The target was the endoribonuclease YbeY from Verrucomicrobiota, a member of a bacterial family involved in ribosomal RNA maturation. The binder was an antibody Fv. Every structure and binding outcome described here came from computation, not experiment.

Target sequence: MSIQVYNRQRAVRLRLPWLRKLAPLALERCLEHSADGRFALRQLEEVEVAIVTDRVIEDVHLRFLKTPGATDVITFEYGEIVISAETAAAYARQYKHDVNRELGLYIIHGLLHLNGYDDLTPGDAELMHRTQQDILEACLADLPTV

Starting Fv: VH: QVQLQESGPGLVAPSQSLSITCTVSGFSLKLYNVNWVRQPPGKGLEWLGMIDYRGKTEYNSALKSRLSISKDNSKSQVFLKMNSLHTDDTARYYCARRRRMGFGYWGQGTTLTVSS VL: DIVLTQSPASLSASVGETVTITCRASGNIYFFLAWYQQKQGKSPQLLVYYADNLEDGVPSRFSGSGSGTQYSLKINSLQPEDFGSYYCQHAFFPPITFGGGTKLEIK

Computed backbone of the complex, before any changes:
Amino acid sequence: MSIQVYNRQRAVRLRLPWLRKLAPLALERCLEHSADGRFALRQLEEVEVAIVTDRVIEDVHLRFLKTPGATDVITFEYGEIVISAETAAAYARQYKHDVNRELGLYIIHGLLHLNGYDDLTPGDAELMHRTQQDILEACLADLPTV
Amino acid sequence: QVQLQESGPGLVAPSQSLSITCTVSGFSLKLYNVNWVRQPPGKGLEWLGMIDYRGKTEYNSALKSRLSISKDNSKSQVFLKMNSLHTDDTARYYCARRRRMGFGYWGQGTTLTVSS
Amino acid sequence: DIVLTQSPASLSASVGETVTITCRASGNIYFFLAWYQQKQGKSPQLLVYYADNLEDGVPSRFSGSGSGTQYSLKINSLQPEDFGSYYCQHAFFPPITFGGGTKLEIK
């Protein structure tokens, strides 16, 4: 089981080598967190993460989900995750977080979704958010600061 | 090890129906999509359709009225059915699975000849 | 539907030459483009994915590039085993589409 991270945008300066170290650590932890007890993430061969612009993720959102507008994360059940660097940067500025930390949360979000989490109800969203934060904190303990 | 293998009738008369089976191993049809592609002799590749992990199908619009894709998750089999065959449907038929954001796994293909 | 226009349709070259095959998409495909090599009588094989990433085992003389609607496959210093057919593919949004192919022949 592996995870690969690809950067396809130049609008936001990010630390790709750091994200490439974070992603395997996040995967290892997310493999142990299943919302439905089925651990579907364990059955995937690999996960691919594409970091793109708002324009790209908006077009993916419209074409696949028939929904206009940019979003932060889109997840495909066969292990492909698309995340917006510009949305991450905007959120990082708003909450005084580092953009690389926010991108890390988006990776973890996609991984948990692949393991049965969703955010369709307020209760499910709260559980998923808490789990994301806990996993990120655990990963950060094993990484240099950004 | 991921493998896909196509099997089919080889020779079929015009106006008849085709049924080709893709037998997969090394992965779950509950998690991965399977795509069908054909290649007429000396010609290029043509995507026919896919069945996703949920069982939802997508088809090449030019062929949609004649195609049906289904699967049996427990038997690890995907089925391609095509009605009202023409001699132009003579081709090698492949099933393929996505890997590395492309079709990283292909079967060997099976040849269908449509001839009277 | 995305239409891929691949050129040239055929190409003759000598061992040791550098060649470039192009693929133009009818709309922006955001690097979701793959390249395949197909030898006579064999299944297609993935060479390049996500526009410029080499599949495992593909020699470094192959490279992909491009963005938006314009993509290319470059083969430096052709080897005898590189002759065959090459296809580009829009590899993400159904309907999946392929370019018309490029037959690469030894001169």
């Amino acid at each position: 089981m592996s995870i690969q991270v690809y950067n396809r945008q130049r609008a936001v300066r990010l630390r790709l080598p750091w994200l490439r170290k974070l992603a395997p650590l996040a995967l290892e932890r997310c493999l142990e967190h299943s919302a439905d007890g089925r651990f579907a993430l364990r059955q995937l061969e690999e996960v691919e993460v594409a970091i793109v612009t708002d324009r790209v993720i908006e077009d993916v959102h419209l074409r696949f989900l028939k929904t206009p507008g940019a979003t932060d994360v889109i997840t495909f059940e066969y292990g492909e995750i698309v995340i917006s660097a510009e949305t991450a940067a905007a959120y990082a500025r708003q909450y005084k977080h580092d953009v690389n930390r926010e991108l890390g949360l988006y990776i973890i979000h996609g991984l948990l979704h692949l393991n049965g989490y969703d955010d369709l109800t307020p209760g499910d969203a709260e559980l998923m958010h808490r789990t994301q934060q806990d996993i990120l904190e655990a990963c950060l303990a094993d990484l240099p600061t950004v | 090890q991921v493998q896909l293998q196509e099997s089919g009738p080889g020779l079929v008369a015009p106006s008849q129906s085709l049924s080709i089976t893709c037998t997969v191993s090394g992965f779950s049809l509950k998690l991965y999509n399977v795509n069908w592609v054909r290649q007429p002799p000396g010609k290029g590749l043509e995507w026919l359709g896919m069945i996703d992990y949920r069982g939802k199908t997508e088809y090449n619009s030019a062929l949609k009225s004649r195609l049906s894709i289904s699967k049996d998750n427990s038997k690890s089999q995907v089925f391609l059915k095509m009605n009202s065959l023409h001699t132009d449907d003579t081709a090698r038929y492949y099933c393929a699975r996505r890997r590395r954001m492309g079709f990283g796994y292909w079967g060997q293909g099976t040849t269908l000849t449509v001839s009277s | 539907d995305i239409v891929l226009t691949q050129s040239p349709a055929s190409l003759s070259a000598s061992v040791g030459e550098t060649v470039t095959i192009t693929c133009r998409a009818s709309g922006n495909i955001y690097f979701f483009l793959a390249w395949y090599q197909q030898k006579q009588g064999k299944s297609p094989q993935l060479l390049v994915y996500y526009a410029d990433n080499l599949e495992d085992g593909v020699p470094s003389r192959f490279s992909g590039s491009g963005s938006g609607t314009q993509y290319s496959l470059k083969i430096n210093s052709l080897q005898p085993e590189d002759f065959g057919s090459y296809y580009c593919q829009h590899a993400f949004f159904p309907p999946i589409t392929f370019g018309g192919g490029t037959k690469l022949e030894i001169k």

The site spanned strands bearing Tyr6, Glu46, Glu48 and Glu80, loops bearing Arg8, Leu44, Glu45 and Tyr78, and a helical face formed by Val56, Asp59, Val60, Arg63 and Phe64. Target residues carry no prefix, while H: and L: mark the binder's heavy and light chains, each numbered sequentially. Each design was made from the best so far, called the parent, and compared with it.

The first design changed L:Phe92 to Pro in CDR-L3, where the ring had rested against Val60, Phe64 and Phe76. It was a far poorer predicted binder, and no reliable pose emerged. Proline offers less hydrophobic surface and restricts the backbone, and either could have unsettled the loop.

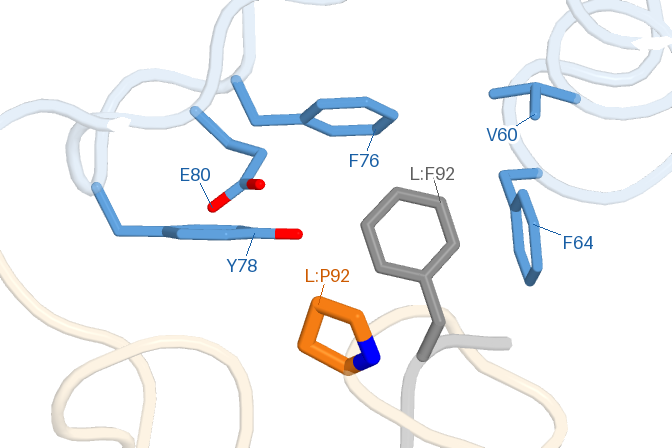
L:Phe92 to Pro near Val60, Phe64 and Phe76, with the old side chain gray, the new one orange and target residues blue. Dashes in these pictures mark polar contacts in a single prediction; the text follows the consensus of the predictions, so the two can differ.

The same ring, with the same hydrophobic neighbors, was replaced in L:Phe92 to Leu. Predicted affinity was about unchanged, and the parent stayed. Leucine reached Val60 and Phe76 but not Phe64. Elsewhere, L:Phe93 lost Val60 and H:Arg100 gained a salt bridge to Glu48. A sizeable hydrophobic side chain apparently sufficed here, aromatic or not.

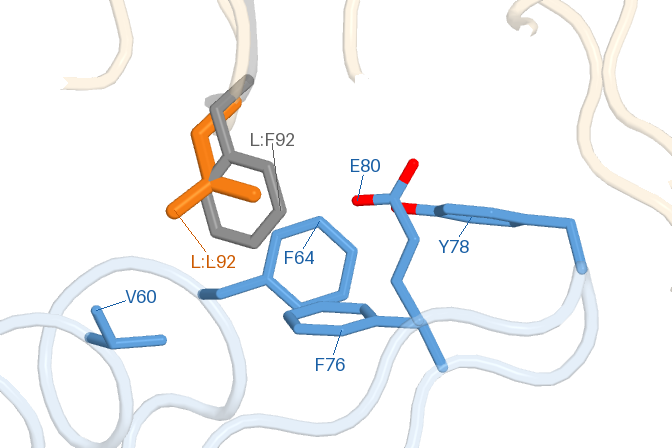
L:Phe92 to Leu beside Val60, Phe64 and Phe76.

Next, L:Phe31 to Leu was paired with L:Phe93 to Tyr. The former ring, in CDR-L1, had lain against Arg8, and the latter against Val60, Arg63 and Phe64. The modelled interface deteriorated sharply, leaving the Fv without a dependable placement. Leucine cannot offer arginine the attraction of an aromatic face, a possible cause, though this design could not separate the two mutations.

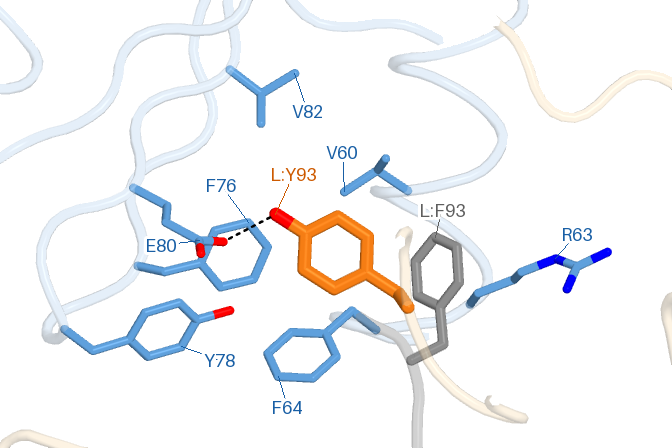
L:Phe93 to Tyr with Val60, Arg63 and Phe64.

L:Asp52 to Ser altered a CDR-L2 residue that had formed a salt bridge with Arg8. The calculation strongly disfavored it and gave no trustworthy pose. Serine can hydrogen-bond but has no charge, so the pairing with Arg8 was probably an important anchor.

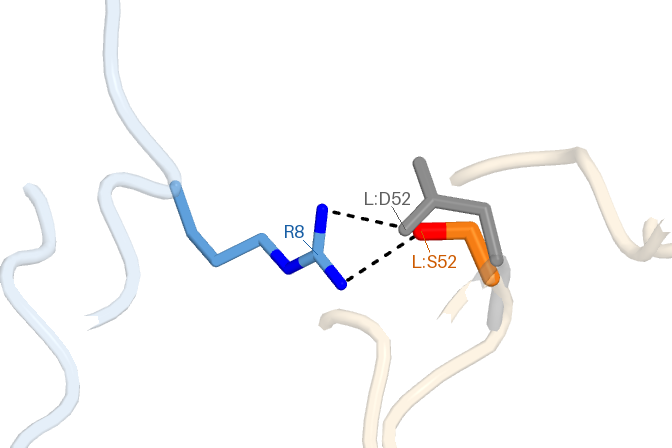
L:Asp52 to Ser next to Arg8.

Another design combined H:Ser28 to Asp, at a CDR-H1 position that only grazed Gln43, with L:Phe31 to Gly, at the ring beside Arg8. Predicted affinity was much lower, and the binding geometry was uncertain. Glycine removed the ring entirely, but the added negative charge near an acidic site might also have contributed.

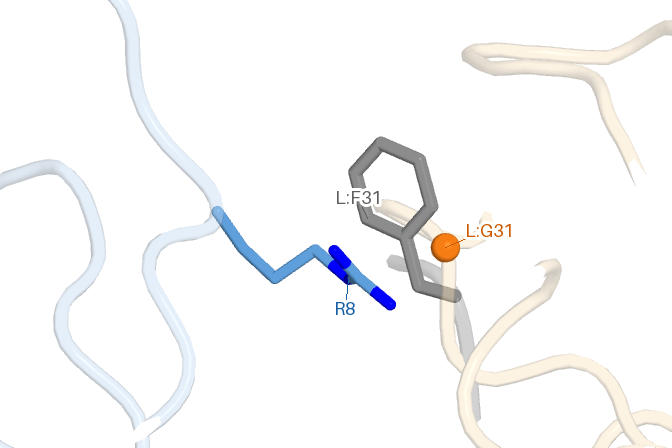
L:Phe31 to Gly next to Arg8.

H:Tyr32 to Ile and H:Arg97 to His were made together. The tyrosine had nestled against Leu44 and Tyr78 and hydrogen-bonded to the backbone of Glu45, while the CDR-H3 arginine had formed a salt bridge with Glu45. The modelled interaction got far weaker, with no credible pose. Isoleucine lacks a hydroxyl, and histidine is shorter than arginine and mostly neutral, so either mutation could have loosened the hold on Glu45.

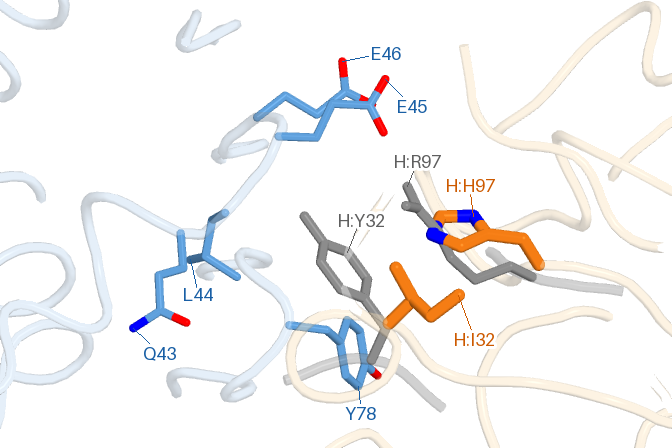
H:Tyr32 to Ile and H:Arg97 to His, laid onto the earlier design's pose, near Leu44, Glu45 and Tyr78.

H:Tyr32 to Trp, on its own, replaced that same partner of Leu44, Tyr78 and the Glu45 backbone. This was a much poorer predicted binder, and it could not be placed with confidence. Aromatic character alone was evidently not enough, and the position seemed to need tyrosine's particular size and hydroxyl.

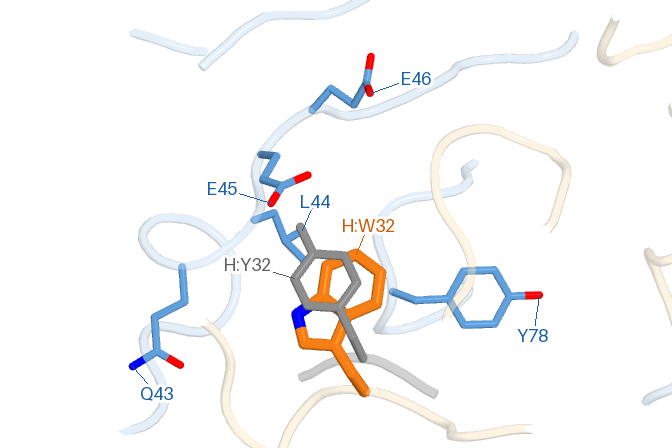
H:Tyr32 to Trp among Leu44, Glu45 and Tyr78.

L:Phe31 to Trp enlarged the ring that lay against Arg8. Predicted affinity was far lower. Tryptophan still met Arg8, and the only contact lost was between H:Leu31 and Leu44, which hardly explained so large a drop. Since designs carrying leucine or glycine here had also fared badly, the position may have required a close fit to phenylalanine's shape.

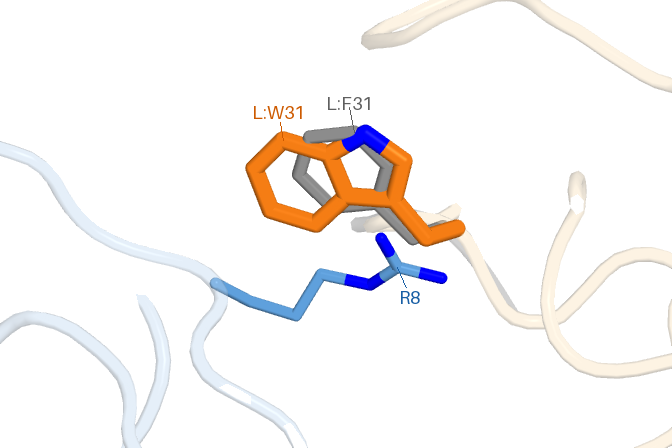
L:Phe31 to Trp against Arg8.

H:Lys30 to Thr changed a CDR-H1 residue with no consistent contact with the target. The calculation favored it, and it became the new parent. Threonine made no lasting contact either, so the contacts did not account for the gain. An effect on the loop's shape was one possibility.

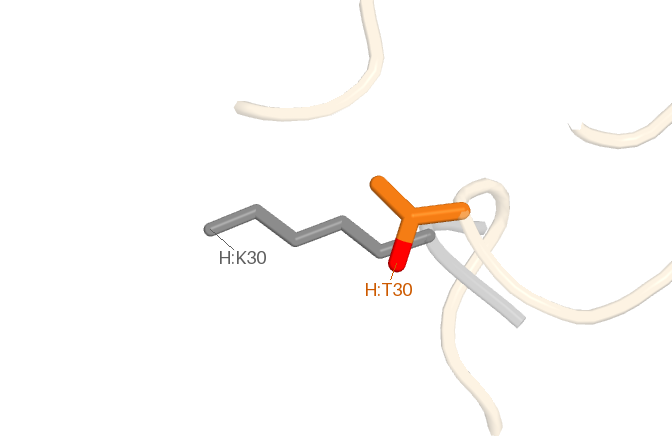
H:Lys30 to Thr, with no target residue close enough to be drawn.

On that background came H:Leu31 to Ser and H:Met101 to Asn. The leucine had leaned on Gln43 and Leu44, and the CDR-H3 methionine on Tyr6 and Glu48. The modelled interface deteriorated greatly. Serine hydrogen-bonded to Gln43, but asparagine only skimmed Glu48 and Glu80. H:Asn33 lost Tyr78, H:Arg98 no longer lay against Glu80, and H:Arg100 lost its backbone hydrogen bond to Glu46, although L:Tyr50 and L:Phe92 picked up Glu80. The new polar contacts apparently could not repay the lost nonpolar surface.

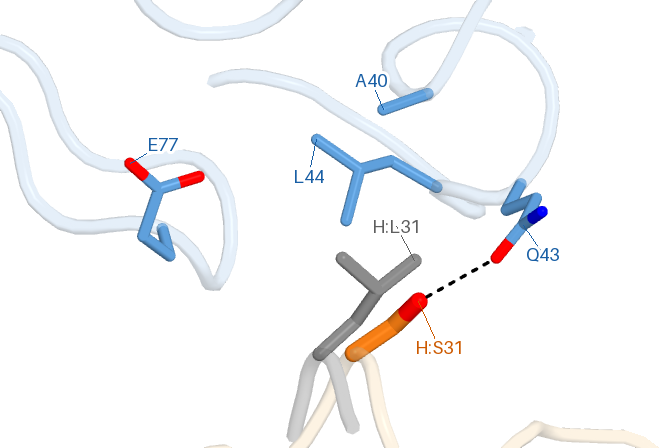
H:Leu31 to Ser near Gln43 and Leu44.

H:Asn33 to Pro was then combined with L:Phe93 to Tyr. The asparagine had touched Tyr78, and the phenylalanine Val60, Arg63 and Phe64. This design was a better predicted binder, and both mutations were carried forward. Proline kept the contact with Tyr78. Tyrosine gave up Val60 but stayed against Arg63 and Phe64 and added a hydrogen bond to Arg63. That bond or a stiffer CDR-H1 could have helped, and neither mutation could be credited alone. The result also suggested that L:Phe31 to Leu had been the liability in the earlier pairing with this tyrosine.

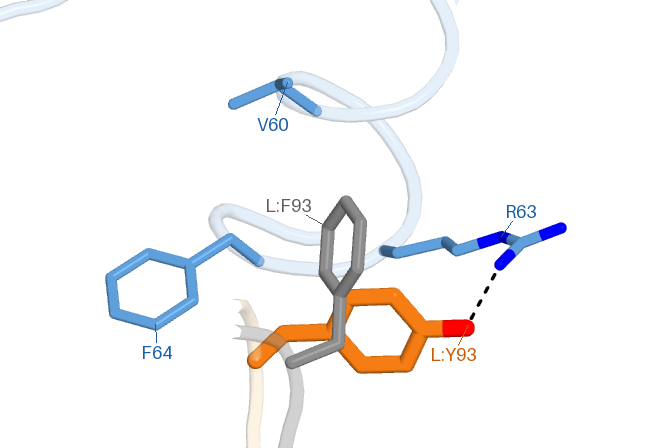
L:Phe93 to Tyr beside Val60, Arg63 and Phe64.

L:Phe32 to Trp replaced a CDR-L1 ring that had not regularly reached the target. The modelled interaction got stronger, making this the parent. Tryptophan settled against Val56 and Val60. Its larger ring probably bridged a gap to the helix and covered hydrophobic surface that phenylalanine had missed.

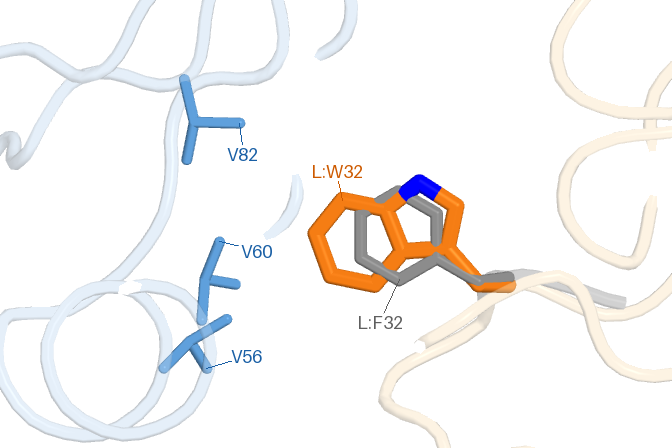
L:Phe32 to Trp facing Val56 and Val60.

H:Leu31 to Ala shortened the side chain that rested on Gln43 and Leu44. The calculation showed no clear preference, so leucine was retained. Alanine only brushed Gln43, Leu44, Glu77 and Tyr78, while H:Ser28 and H:Thr30 gained hydrogen bonds to Gln43, perhaps compensating. Bulk seemed dispensable here, which cast suspicion on H:Met101 to Asn in the earlier pair, although serine's polarity could also have mattered.

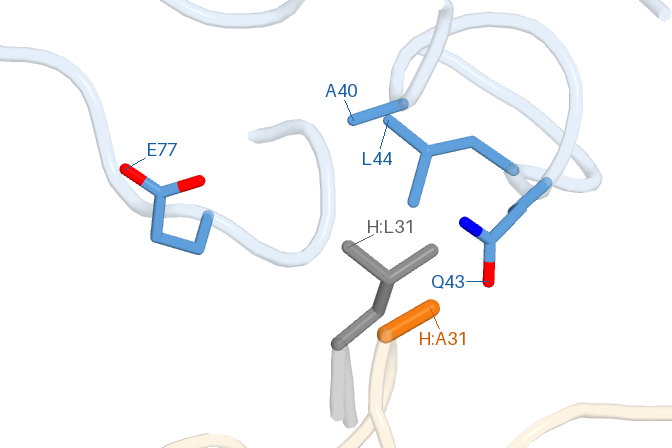
H:Leu31 to Ala near Gln43, Leu44 and Glu77.

H:Met101 to Pro, at the residue lying on Tyr6 and Glu48, was joined by L:Ile96 to Tyr, at a CDR-L3 position with no persistent target contact. Predicted affinity was lower, and the parent stood. Proline lost Tyr6 and scarcely reached Glu48, while tyrosine only grazed Phe64. H:Arg98 gained a salt bridge to Glu48 but fitted less closely against Glu80, which now hydrogen-bonded to L:Trp32. Losing methionine's reach was a plausible cause, though the added tyrosine could not be cleared.

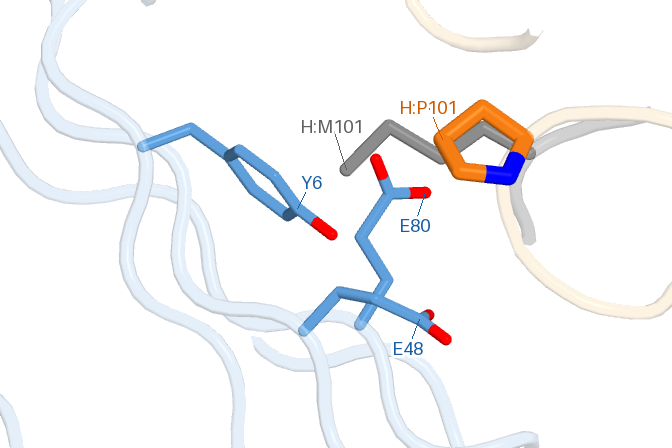
H:Met101 to Pro with Tyr6, Glu48 and Glu80.

H:Arg99 to Thr was paired with L:Trp32 to Val. The arginine had formed a salt bridge with Glu45, and the tryptophan had covered Val56 and Val60. The design was heavily disfavored by the calculation. Threonine made only glancing contact with Glu45 and Glu46, and valine fell short of the target. Close packing of H:Arg98 with Glu80 and of H:Met101 with Glu48 also disappeared. The lost charge pair and the uncovered helix may both have contributed.

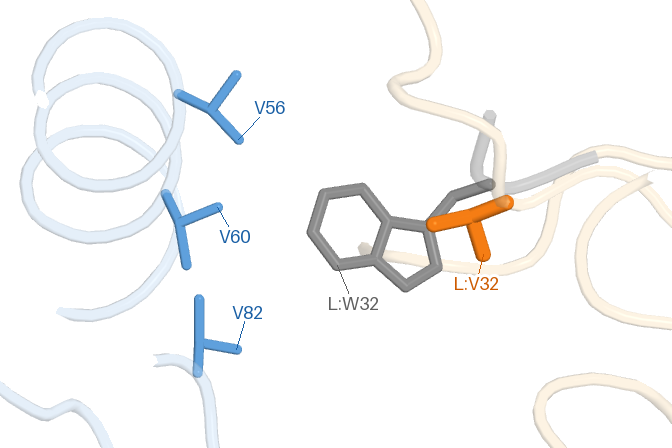
L:Trp32 to Val opposite Val56 and Val60.

L:Tyr50 to Glu changed a CDR-L2 residue that had lain against Tyr6, Arg8 and Ala50, with a backbone hydrogen bond to Arg8. The modelled interaction got much weaker. Glutamate kept that bond and added a salt bridge to Arg8, but it lost the ring's packing and sat close to the like charges of Glu48 and Glu80. H:Arg98 lost its salt bridge to Glu80 and H:Met101 lost Tyr6, despite new heavy-chain contacts with Tyr78, Glu48 and Glu80. Repulsion and lost packing likely outweighed the new charge pair.

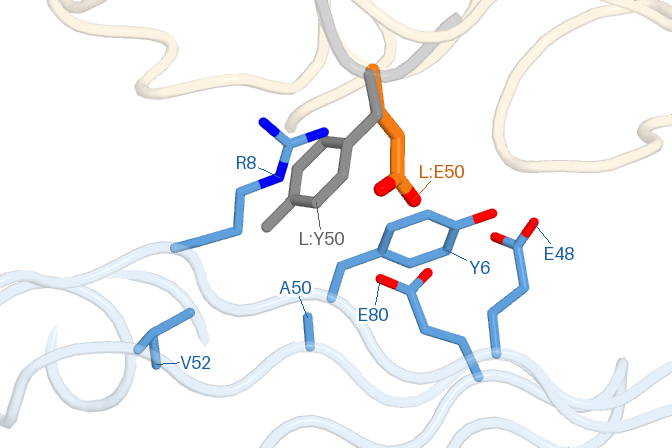
L:Tyr50 to Glu among Tyr6, Arg8, Glu48, Ala50 and Glu80.

The best design overall carried H:Lys30 to Thr, H:Asn33 to Pro, L:Phe93 to Tyr and L:Phe32 to Trp. It was a far better predicted binder than the starting Fv, with a confidently modelled interface.

Final Fv: VH: QVQLQESGPGLVAPSQSLSITCTVSGFSLTLYPVNWVRQPPGKGLEWLGMIDYRGKTEYNSALKSRLSISKDNSKSQVFLKMNSLHTDDTARYYCARRRRMGFGYWGQGTTLTVSS VL: DIVLTQSPASLSASVGETVTITCRASGNIYFWLAWYQQKQGKSPQLLVYYADNLEDGVPSRFSGSGSGTQYSLKINSLQPEDFGSYYCQHAFYPPITFGGGTKLEIK

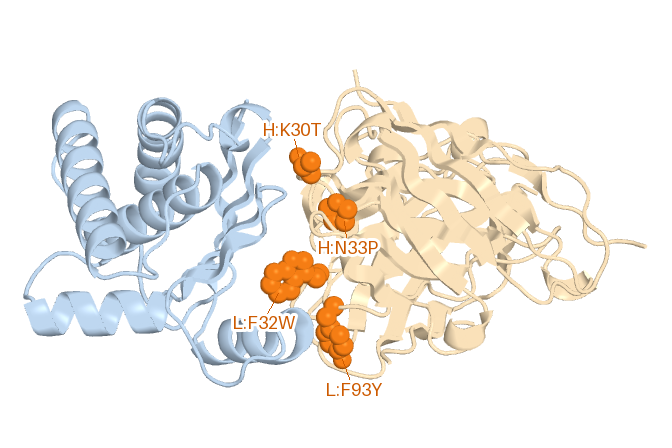
The whole final complex, with the target pale blue, the binder pale orange and the side chains that differ from the start as orange spheres.

Taken together, the predictions favored a binder that matched each patch of this site with its own chemistry. Glu45, Glu46 and Glu80 were met by the run from H:Arg97 to H:Arg100, with H:Tyr32 fitted against the adjoining loops and the long, nonpolar H:Met101 reaching Tyr6. Arg8 was best served by the negative charge of L:Asp52 and the rings of L:Phe31 and L:Tyr50. The helix suited large hydrophobic side chains: L:Trp32 over Val56 and Val60, phenylalanine or leucine in place at L:92, and L:Tyr93, whose hydroxyl could bond to Arg63. H:Leu31 tolerated shortening to alanine.

The predictions argued against proline at L:92, against removing the charge at L:Asp52, and against placing an acid near Glu48 and Glu80, even one that paired with Arg8. Designs that shortened H:Met101 or replaced a CDR-H3 arginine were also disfavored, though always alongside another mutation. A larger ring was favored where it had a gap to fill, as at L:32, and disfavored where the existing ring already met the target, as at H:Tyr32 and L:Phe31.